Nanobody design review: Salmonella enterica type 1 fimbrial protein

Target, type 1 fimbrial protein: MMKKFVAGKGAAGLILAGLMVSSGAMAAAGDVVTGGSGTVKINVPLVTSTCTVTVPTEVNFGPINKNDLKPGDYLYKDFDITFSHCAGKTVQMATIDSAGGGRTNPDVLGNFNFPSDVSDSIKYFIQVNNPGGEITGGEVFFAGKTFNMSGQKPLIITPGDDDYKLSSTVTIRVTSREGLENVDSLSGSFTYNITYM

Starting nanobody, numbered sequentially like the target: QVQLVESGGGSVQAGGSLRLSCAASGVTDSIYEMGWFRQAPGKQREFVAAINLKLGRKYYADSVKGRFTITRDNAKNTMYLQMDSLKPEDTAVYYCNAALDLGDFDFRSYWGQGTQVTVSS

Co-folded model of the target and the binder:
């Protein structure tokens, strides 16, 4: 706050004592111009960025007409796992289907077991879209990297940039209608554990 | 069972182009996804590109995006990889892969024998 104000009125005080300045009147020398004084705050926030992973808590397929589920069908939804400020850090992601996968070759399948177990008719699997050299581990089963759903063979991820998306797809495979006529909803889940290497 | 036969490999100068083919025979109606992998000497096999035949989607490794294009001719059961703007780093044996869904959650994976691609600087 410097002294813009105070200098300036001394000699001018003789002009005519008692002359009031109203709106539309002349400004006197030394008067503060409207908006001509104030404070400029200079802010320098200092922060520490921490490697952070965000995983969606759910993947929603929306309502599906039961009569549209046929043996041989595939349904899918994309989801992203996002990594912030993780450039150059190597992590592993282990995933486990909460109901325990059935025996497969390889162990890539997840189950739908709530409210009723319909895993003999419909299962899911999860695939990484467009895997690059930043991803190793997992299953090389489909042409990309596929989640192992038994907790083994975790994905090994080394993001190249501080803003990295692990673009993924959940695919539902329908092989039978057995048990599907008797339920109004299906749910399954998997757990994940992402740890530094 | 599926047999996969790669062809179209060879030698080319940097900046050149090659087109790989992978012809599939056998139980081809069960193919869920086809893809290309490559392996350079002393390195692990890496993903290059894939086409999902059931979802109609294509995938590319970051190192080849914009330079490589995957396509399929359904009538010939043949997958193609158009490789443009080739670099010495693209030198490898290229393998075709097919992932099959045989029903009842019986999934199988089949590999070709590989075709050599050599890019000279």
């Amino acid at each position: 706050m410097m002294k813009k104000f105070v200098a300036g009125k001394g000699a001018a005080g003789l002009i005519l004592a008692g002359l009031m300045v109203s709106s539309g009147a002349m400004a006197a020398a030394g008067d503060v111009v409207t908006g001509g004084s104030g404070t400029v705050k200079i802010n320098v926030p200092l922060v520490t960025s921490t490697c952070t992973v965000t995983v969606p808590t759910e993947v929603n397929f929306g309502p599906i007409n039961k009569n549209d589920l046929k043996p041989g069908d595939y349904l899918y939804k994309d989801f992203d796992i996002t990594f912030s400020h993780c450039a150059g850090k190597t992590v592993q992601m282990a995933t486990i289907d909460s109901a325990g996968g059935g025996r497969t070759n390889p162990d890539v399948l997840g189950n739908f077991n709530f409210p009723s177990d319909v895993s003999d008719s419909i299962k899911y699997f999860i695939q990484v879209n467009n895997p690059g050299g930043e991803i190793t581990g997992g299953e090389v089963f489909f042409a990309g990297k596929t989640f192992n759903m038994s907790g083994q063979k975790p994905l090994i991820i080394t993001p190249g940039d501080d803003d990295y998306k692990l673009s993924s797809t959940v695919t539902i495979r329908v092989t039978s209608r057995e048990g599907l006529e008797n339920v109004d909803s299906l749910s399954g889940s998997f757990t994940y554990n992402i740890t530094y290497m | 069972q599926v047999q996969l036969v790669e062809s179209g490999g060879g030698s080319v100068q940097a900046g050149g182009s090659l087109r790989l083919s992978c012809a599939a025979s056998g139980v081809t109606d069960s193919i869920y996804e086809m893809g290309w992998f490559r392996q350079a000497p002393g390195k692990q096999r890496e993903f290059v590109a894939a086409i999902n035949l059931k979802l109609g989607r294509k995938y590319y490794a970051d190192s080849v995006k914009g330079r490589f294009t995957i396509t399929r001719d359904n009538a010939k059961n043949t997958m193609y990889l158009q490789m443009d703007s080739l670099k010495p780093e693209d030198t490898a044996v290229y393998y075709c892969n097919a992932a099959l869904d045989l029903g009842d959650f019986d999934f199988r994976s089949y590999w070709g024998q590989g075709t050599q691609v050599t890019v000279s600087s």

All structures and outcomes here are computed: a score of the predicted interface, rather than an experiment, decides each comparison.

Design 1. The change p.Ala99Lys in CDR3 is far inferior to the start by the score. Ala99 rests against target Phe142, and with lysine the complex cannot be modelled confidently. A long, charged side chain probably suits this aromatic surface poorly.

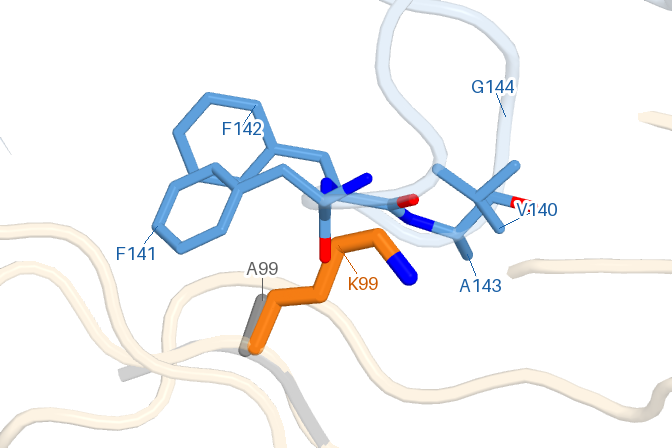
The change p.Ala99Lys overlaid on the earlier pose near Val140 to Gly144, with the old side chain gray, the new one orange and target residues blue. The close-ups each come from a single predicted structure, whose polar contacts are dashed; the text follows the consensus of the predictions, so the two can differ.

Design 2. With p.Arg108Val in CDR3, the modelled interface deteriorates. Arg108 only grazes target Phe141, and valine makes no consistent contact. So small a difference does not explain the result.

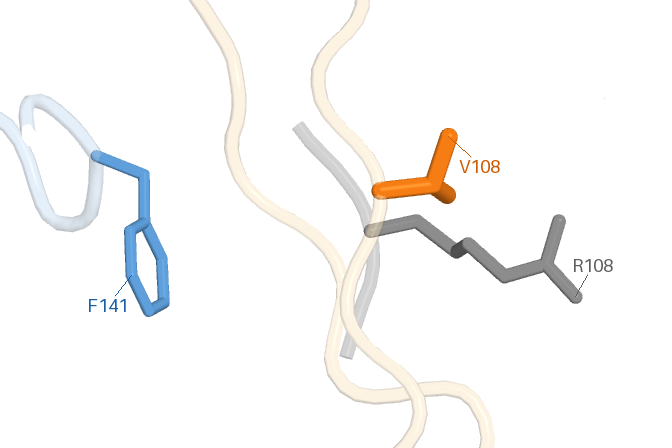
The change p.Arg108Val beside target Phe141.

Design 3. Combining p.Arg57Tyr and p.Tyr59Val in CDR2 with p.Ser109Asn in CDR3 is far inferior, and no reliable pose emerges. Arg57 normally lies against target Tyr76, forms a salt bridge with Asp78 and hydrogen-bonds to Thr169, while Tyr59 covers target Asn129 and Asn130. Binder Ser109 has no stable contact, so the CDR2 changes are the likelier cause.

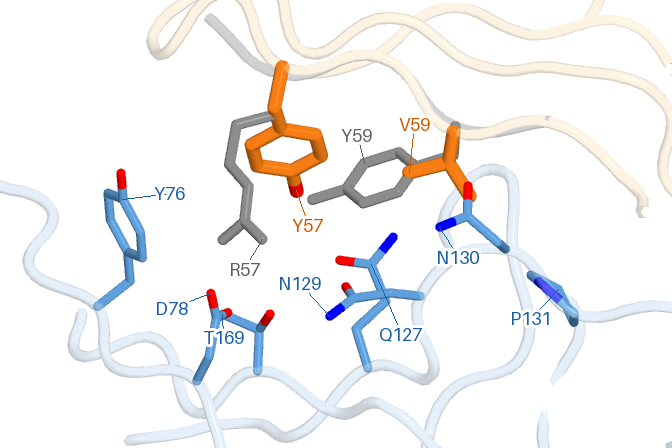
The changes p.Arg57Tyr and p.Tyr59Val overlaid on the earlier pose near target Tyr76, Asp78, Asn129 and Asn130.

Design 4. With p.Asp101Ile in CDR3, the modelled interface improves, and this becomes the running best. Aspartate makes a hydrogen bond to target Tyr74 and a salt bridge with Arg173. Isoleucine gives up both but packs against Tyr74, Phe125, Phe142 and Arg173. Filling this largely aromatic pocket appears to be worth more than the polar pairings.

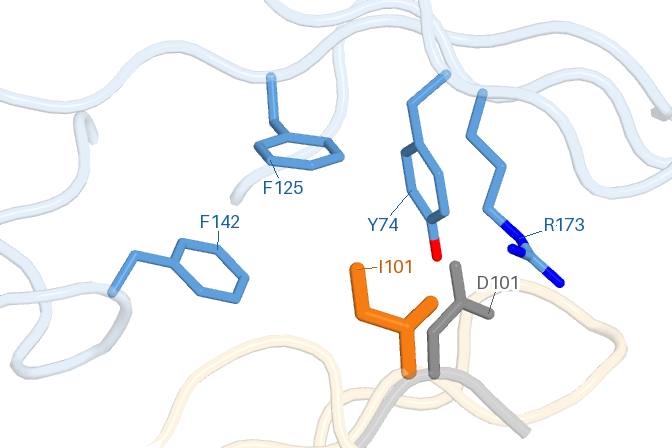
The change p.Asp101Ile among target Tyr74, Phe125, Phe142 and Arg173.

Design 5. Together, p.Tyr32Pro in CDR1, p.Leu55Asn in CDR2 and p.Arg108Pro in CDR3 are far inferior by the score and leave the pose uncertain. In the running best, Tyr32 meets target Tyr74, Phe125 and Phe142, Leu55 meets Tyr74 and Tyr76, and Arg108 brushes Phe141. Lost packing or proline's backbone constraints could be responsible.

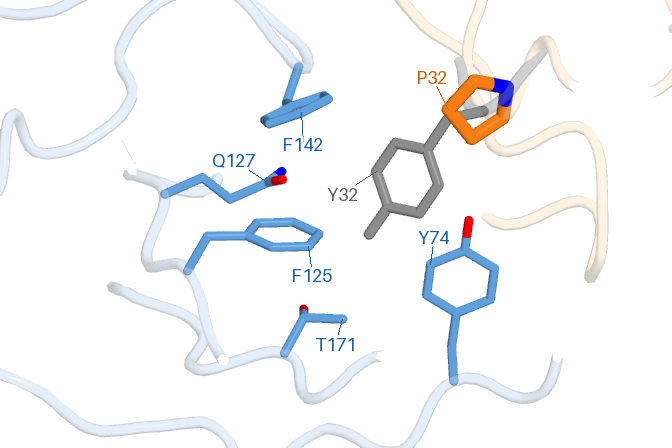
The change p.Tyr32Pro overlaid on the earlier pose near target Tyr74, Phe125 and Phe142.

Design 6. Under p.Leu55Gly, the modelled interface deteriorates sharply. Leucine spans target Tyr74 and Tyr76, whereas glycine scarcely reaches Tyr76. A new hydrogen bond from binder Asn52 to Tyr76 does not compensate, suggesting that these rings need a substantial side chain against them.

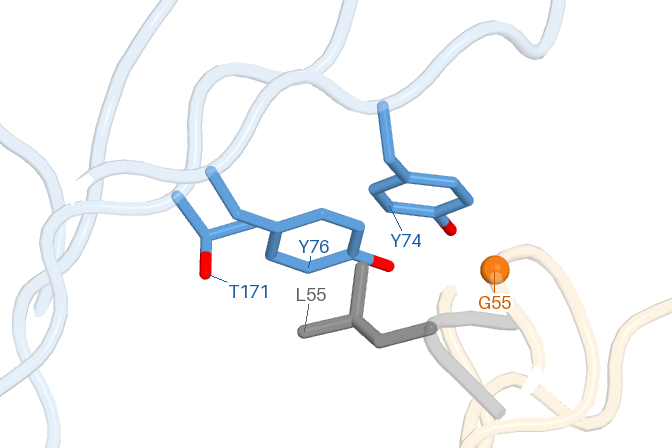
The change p.Leu55Gly beside target Tyr74 and Tyr76.

Design 7. The change p.Arg57Leu is far inferior to the running best. Leucine loses both the packing on target Tyr76 and the salt bridge with Asp78, and only skims Asn129. The pose shifts: binder Lys54 and Tyr59 gain contacts, but binder Phe107 leaves target Val108 and Phe125. Arginine's reach and charge may therefore help position the whole nanobody.

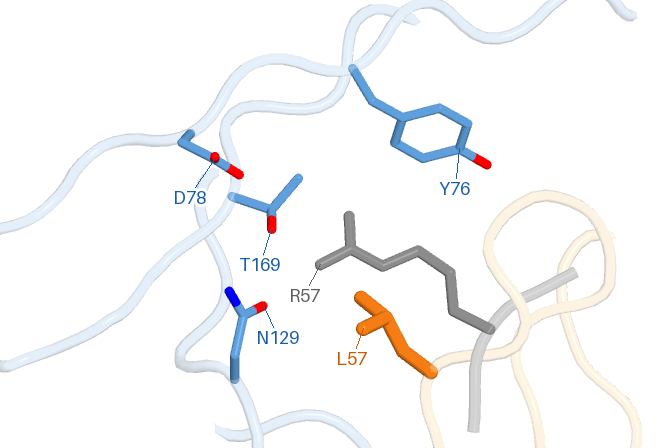
The change p.Arg57Leu near target Tyr76, Asp78 and Asn129.

Design 8. With p.Lys54Tyr in CDR2 and p.Phe105Tyr and p.Phe107Met in CDR3, the design is inferior by the score. Position 54 still touches target Tyr74. Tyr105 gains hydrogen bonds to the backbone of target Lys123 and Arg173 but loses Ser121 and Ile122, and Met107 loses target Pro106. Binder Arg57 also trades its Tyr76 packing for a hydrogen bond to Asn129. The added bonds apparently fail to offset the lost packing, though no single change can be blamed.

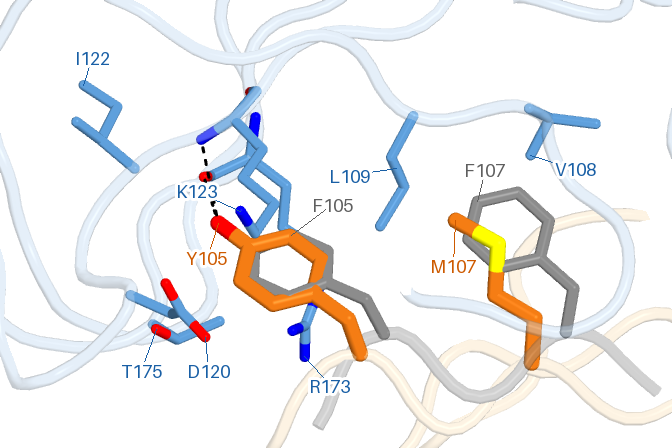
The changes p.Phe105Tyr and p.Phe107Met near target Leu109, Ile122, Lys123 and Arg173.

Design 9. The set p.Leu55Phe, p.Phe107Leu and p.Ser109Gln is superior by the score, and all three changes enter the running best. Phe55 keeps target Tyr74 and Tyr76 and adds Leu75. Gln109 keeps serine's contact with target Phe141 and adds a hydrogen bond to the Val140 backbone. Leu107 touches less than phenylalanine does, retaining only target Leu109 and Phe141, while the binder's framework Phe37 and Phe47 gain packing around Val140 and Gly144. Any of these could contribute to the gain.

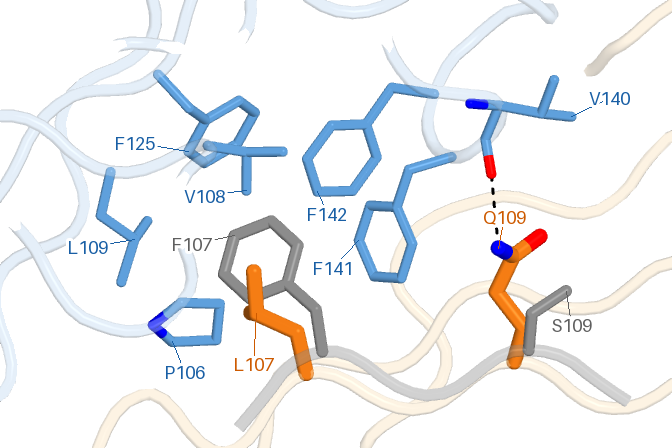
The changes p.Phe107Leu and p.Ser109Gln near target Leu109, Val140 and Phe141.

Design 10. With p.Arg57Asp in CDR2 and p.Ala99Ile and p.Leu100Ile in CDR3, the modelled interface deteriorates greatly, and no dependable pose remains. Ala99 ordinarily contacts target Phe141 and Phe142, and Leu100 just brushes Phe141. Aspartate at 57 would face target Asp78 with a like charge in place of a salt bridge, a plausible but unisolated cause.

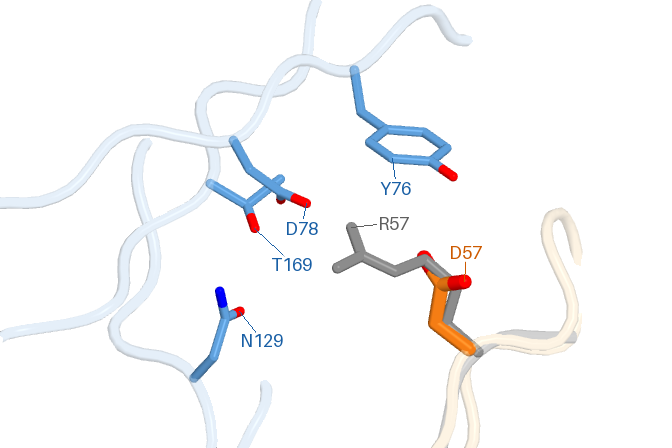
The change p.Arg57Asp overlaid on the earlier pose near target Tyr76 and Asp78.

Design 11. The CDR3 changes p.Ile101Asp, p.Leu107Trp and p.Arg108Glu give a far inferior design. Asp101 recovers its polar bonds to target Tyr74 and Arg173 but loses Phe125 and Phe142. Trp107 reaches further, to Tyr74, Phe142 and Arg173, while Glu108 makes no lasting contact. Binder Tyr59 also loses target Gln127, Asn130 and Ala143. Undoing design 4 probably accounts for part of the decline.

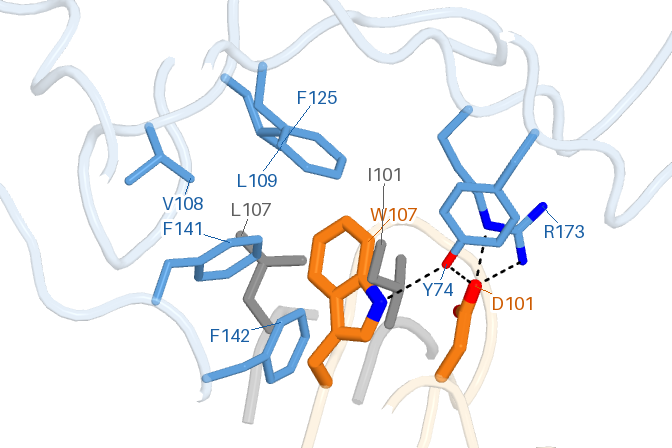
The changes p.Leu107Trp and p.Ile101Asp near target Tyr74, Phe125, Phe142 and Arg173.

Design 12. By the score, p.Gln109Trp is far inferior, and it yields no trustworthy pose. Glutamine bonds to the backbone of target Val140 while lying against Phe141. The bulky, rigid indole may be unable to fit there or reproduce that bond.

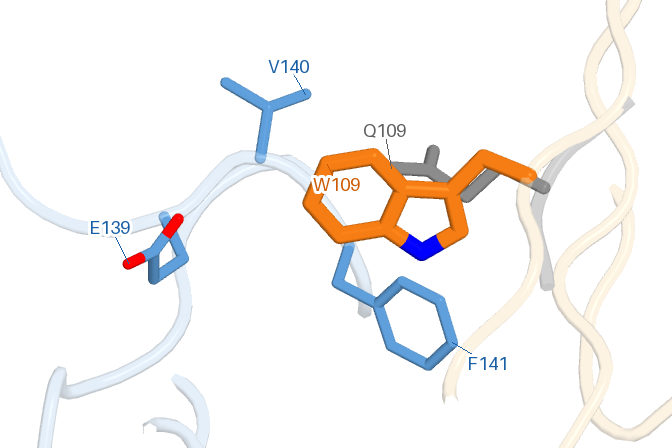
The change p.Gln109Trp overlaid on the earlier pose near target Glu139, Val140 and Phe141.

Design 13. With p.Ile101Leu, the modelled interface deteriorates markedly. Leucine keeps the backbone hydrogen bond to target Arg173 but loses isoleucine's packing against Tyr74, Phe125, Phe142 and Arg173. The two residues are isomers, so the pocket seems to select for shape as well as hydrophobicity.

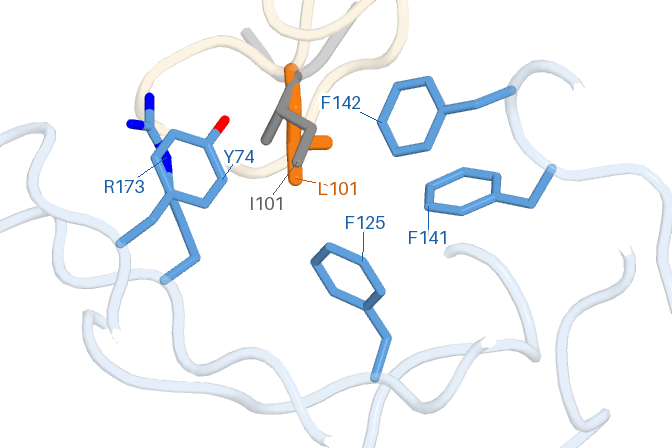
The change p.Ile101Leu among target Tyr74, Phe125, Phe142 and Arg173.

Design 14. The change p.Phe105Ile is far inferior by the score. The phenyl ring packs against target Leu109, Ser121, Ile122, Lys123, Arg173 and Thr175, whereas isoleucine makes only glancing contacts. Binder Ile101 also loses Phe125 and its backbone bond to Arg173, so the ring probably helps seat the surrounding loop.

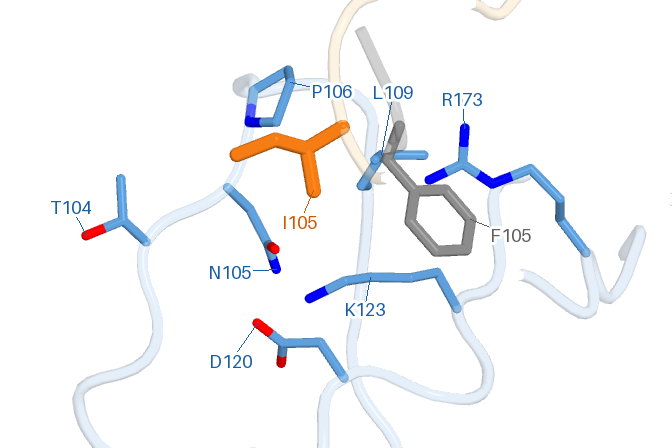
The change p.Phe105Ile near target Leu109, Lys123 and Arg173.

Design 15. With p.Ala99Ile, the modelled interface improves, giving a new running best. Isoleucine touches the same target residues as alanine, Phe141 and Phe142, and its larger nonpolar surface presumably fits them more fully. This suggests that the decline in design 10, which includes this change, arises from the accompanying ones.

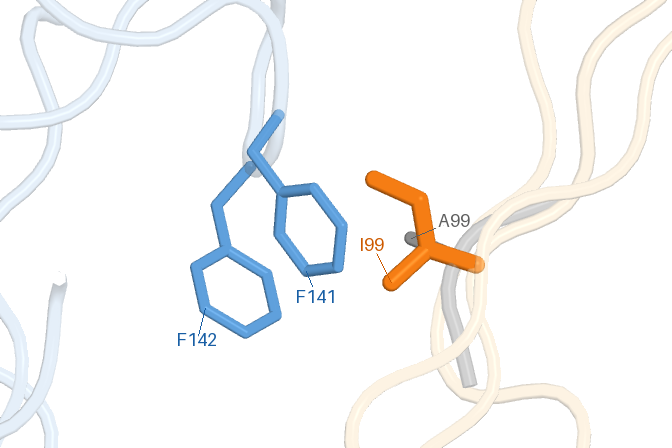
The change p.Ala99Ile against target Phe141 and Phe142.

Design 16. Combining p.Ile99Val, p.Ile101Val and p.Phe105His is far inferior, with no convincing pose. Both valines shorten side chains that meet target Phe142 and nearby rings, and histidine puts a smaller, polar ring at the site between target Leu109 and Arg173. Poorer filling is a likely reason, but the three effects cannot be separated.

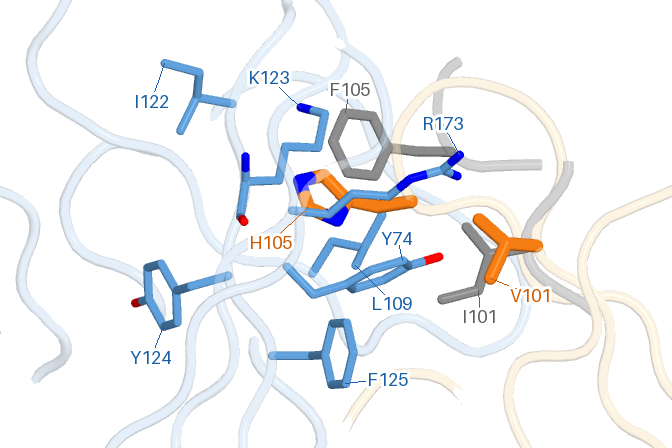
The changes p.Phe105His and p.Ile101Val overlaid on the earlier pose near target Leu109, Lys123, Phe125 and Arg173.

Design 17. Under p.Arg57Lys, p.Tyr59His and p.Arg108His, the modelled interface deteriorates severely, and the pose is unreliable. Lysine keeps the charge facing target Asp78 but lacks arginine's flat guanidinium group. Histidine at 59 may be too short to keep tyrosine's hydrogen bond to target Gln127. Arg108 has little contact to lose, though its replacement may also matter.

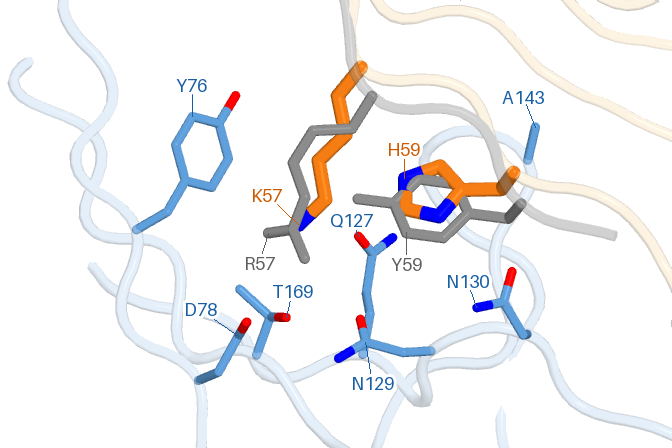
The changes p.Arg57Lys and p.Tyr59His near target Tyr76, Asp78, Gln127 and Asn129.

Design 18. The change p.Leu107His is far inferior to the running best and gives no credible pose. Leucine sits against target Leu109 and Phe141, a nonpolar patch that probably offers histidine's nitrogens no suitable partner.

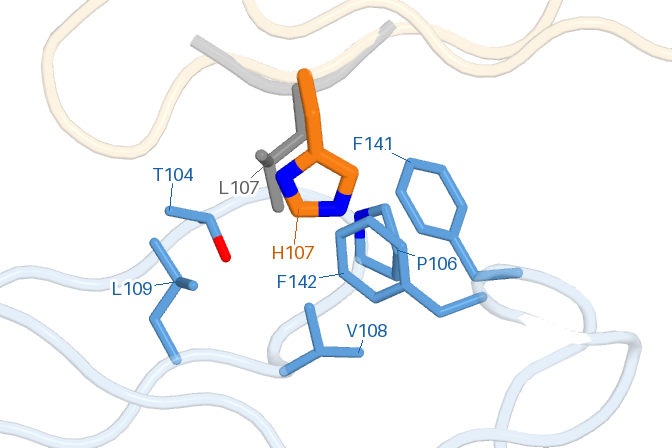
The change p.Leu107His overlaid on the earlier pose near target Val108, Leu109 and Phe141.

The overall best is design 15, which carries p.Leu55Phe, p.Ala99Ile, p.Asp101Ile, p.Phe107Leu and p.Ser109Gln. It is far superior to the start by the score, and its interface is predicted with confidence.

Final nanobody: QVQLVESGGGSVQAGGSLRLSCAASGVTDSIYEMGWFRQAPGKQREFVAAINLKFGRKYYADSVKGRFTITRDNAKNTMYLQMDSLKPEDTAVYYCNAILILGDFDLRQYWGQGTQVTVSS

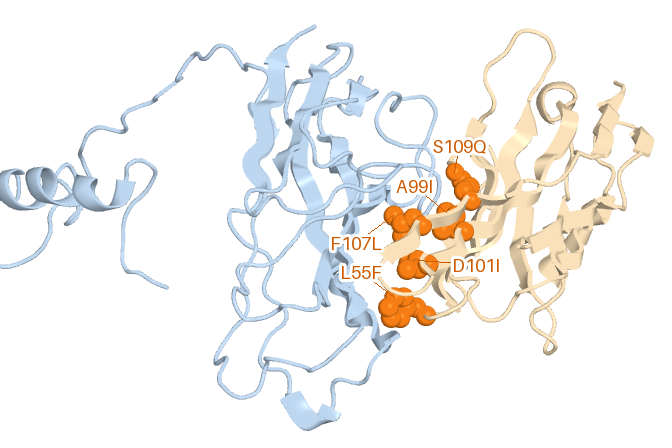
The whole final complex, with the target pale blue, the binder pale orange and the side chains that differ from the start as orange spheres.

The predictions favor closely fitted nonpolar side chains against the target's Tyr74, Phe125, Phe141 and Phe142. Isoleucine at binder positions 99 and 101 has the clearest support, since each improves the modelled interface alone. Tyr32 shares this aromatic surface, Phe105 occupies the neighboring site by target Lys123 and Arg173, and Leu107 covers target Leu109 and Phe141.

In CDR2, the predictions favor a large hydrophobic residue at 55 against target Tyr74 and Tyr76, arginine at 57 to pair with Asp78, and tyrosine at 59 to reach Gln127. At the Val140 loop, binder Gln109 supplies a hydrogen bond to the backbone, flanked by framework Phe37 and Phe47. Phe55, Leu107 and Gln109 are supported as gains only as a set, and Tyr32 and Tyr59 are never changed alone.

The predictions disfavor lysine at 99, aspartate or leucine at 101, glycine at 55, isoleucine at 105, histidine at 107 and tryptophan at 109. Every design that replaces Arg57 or Arg108 is also inferior, although the contacts do not explain the preference at 108.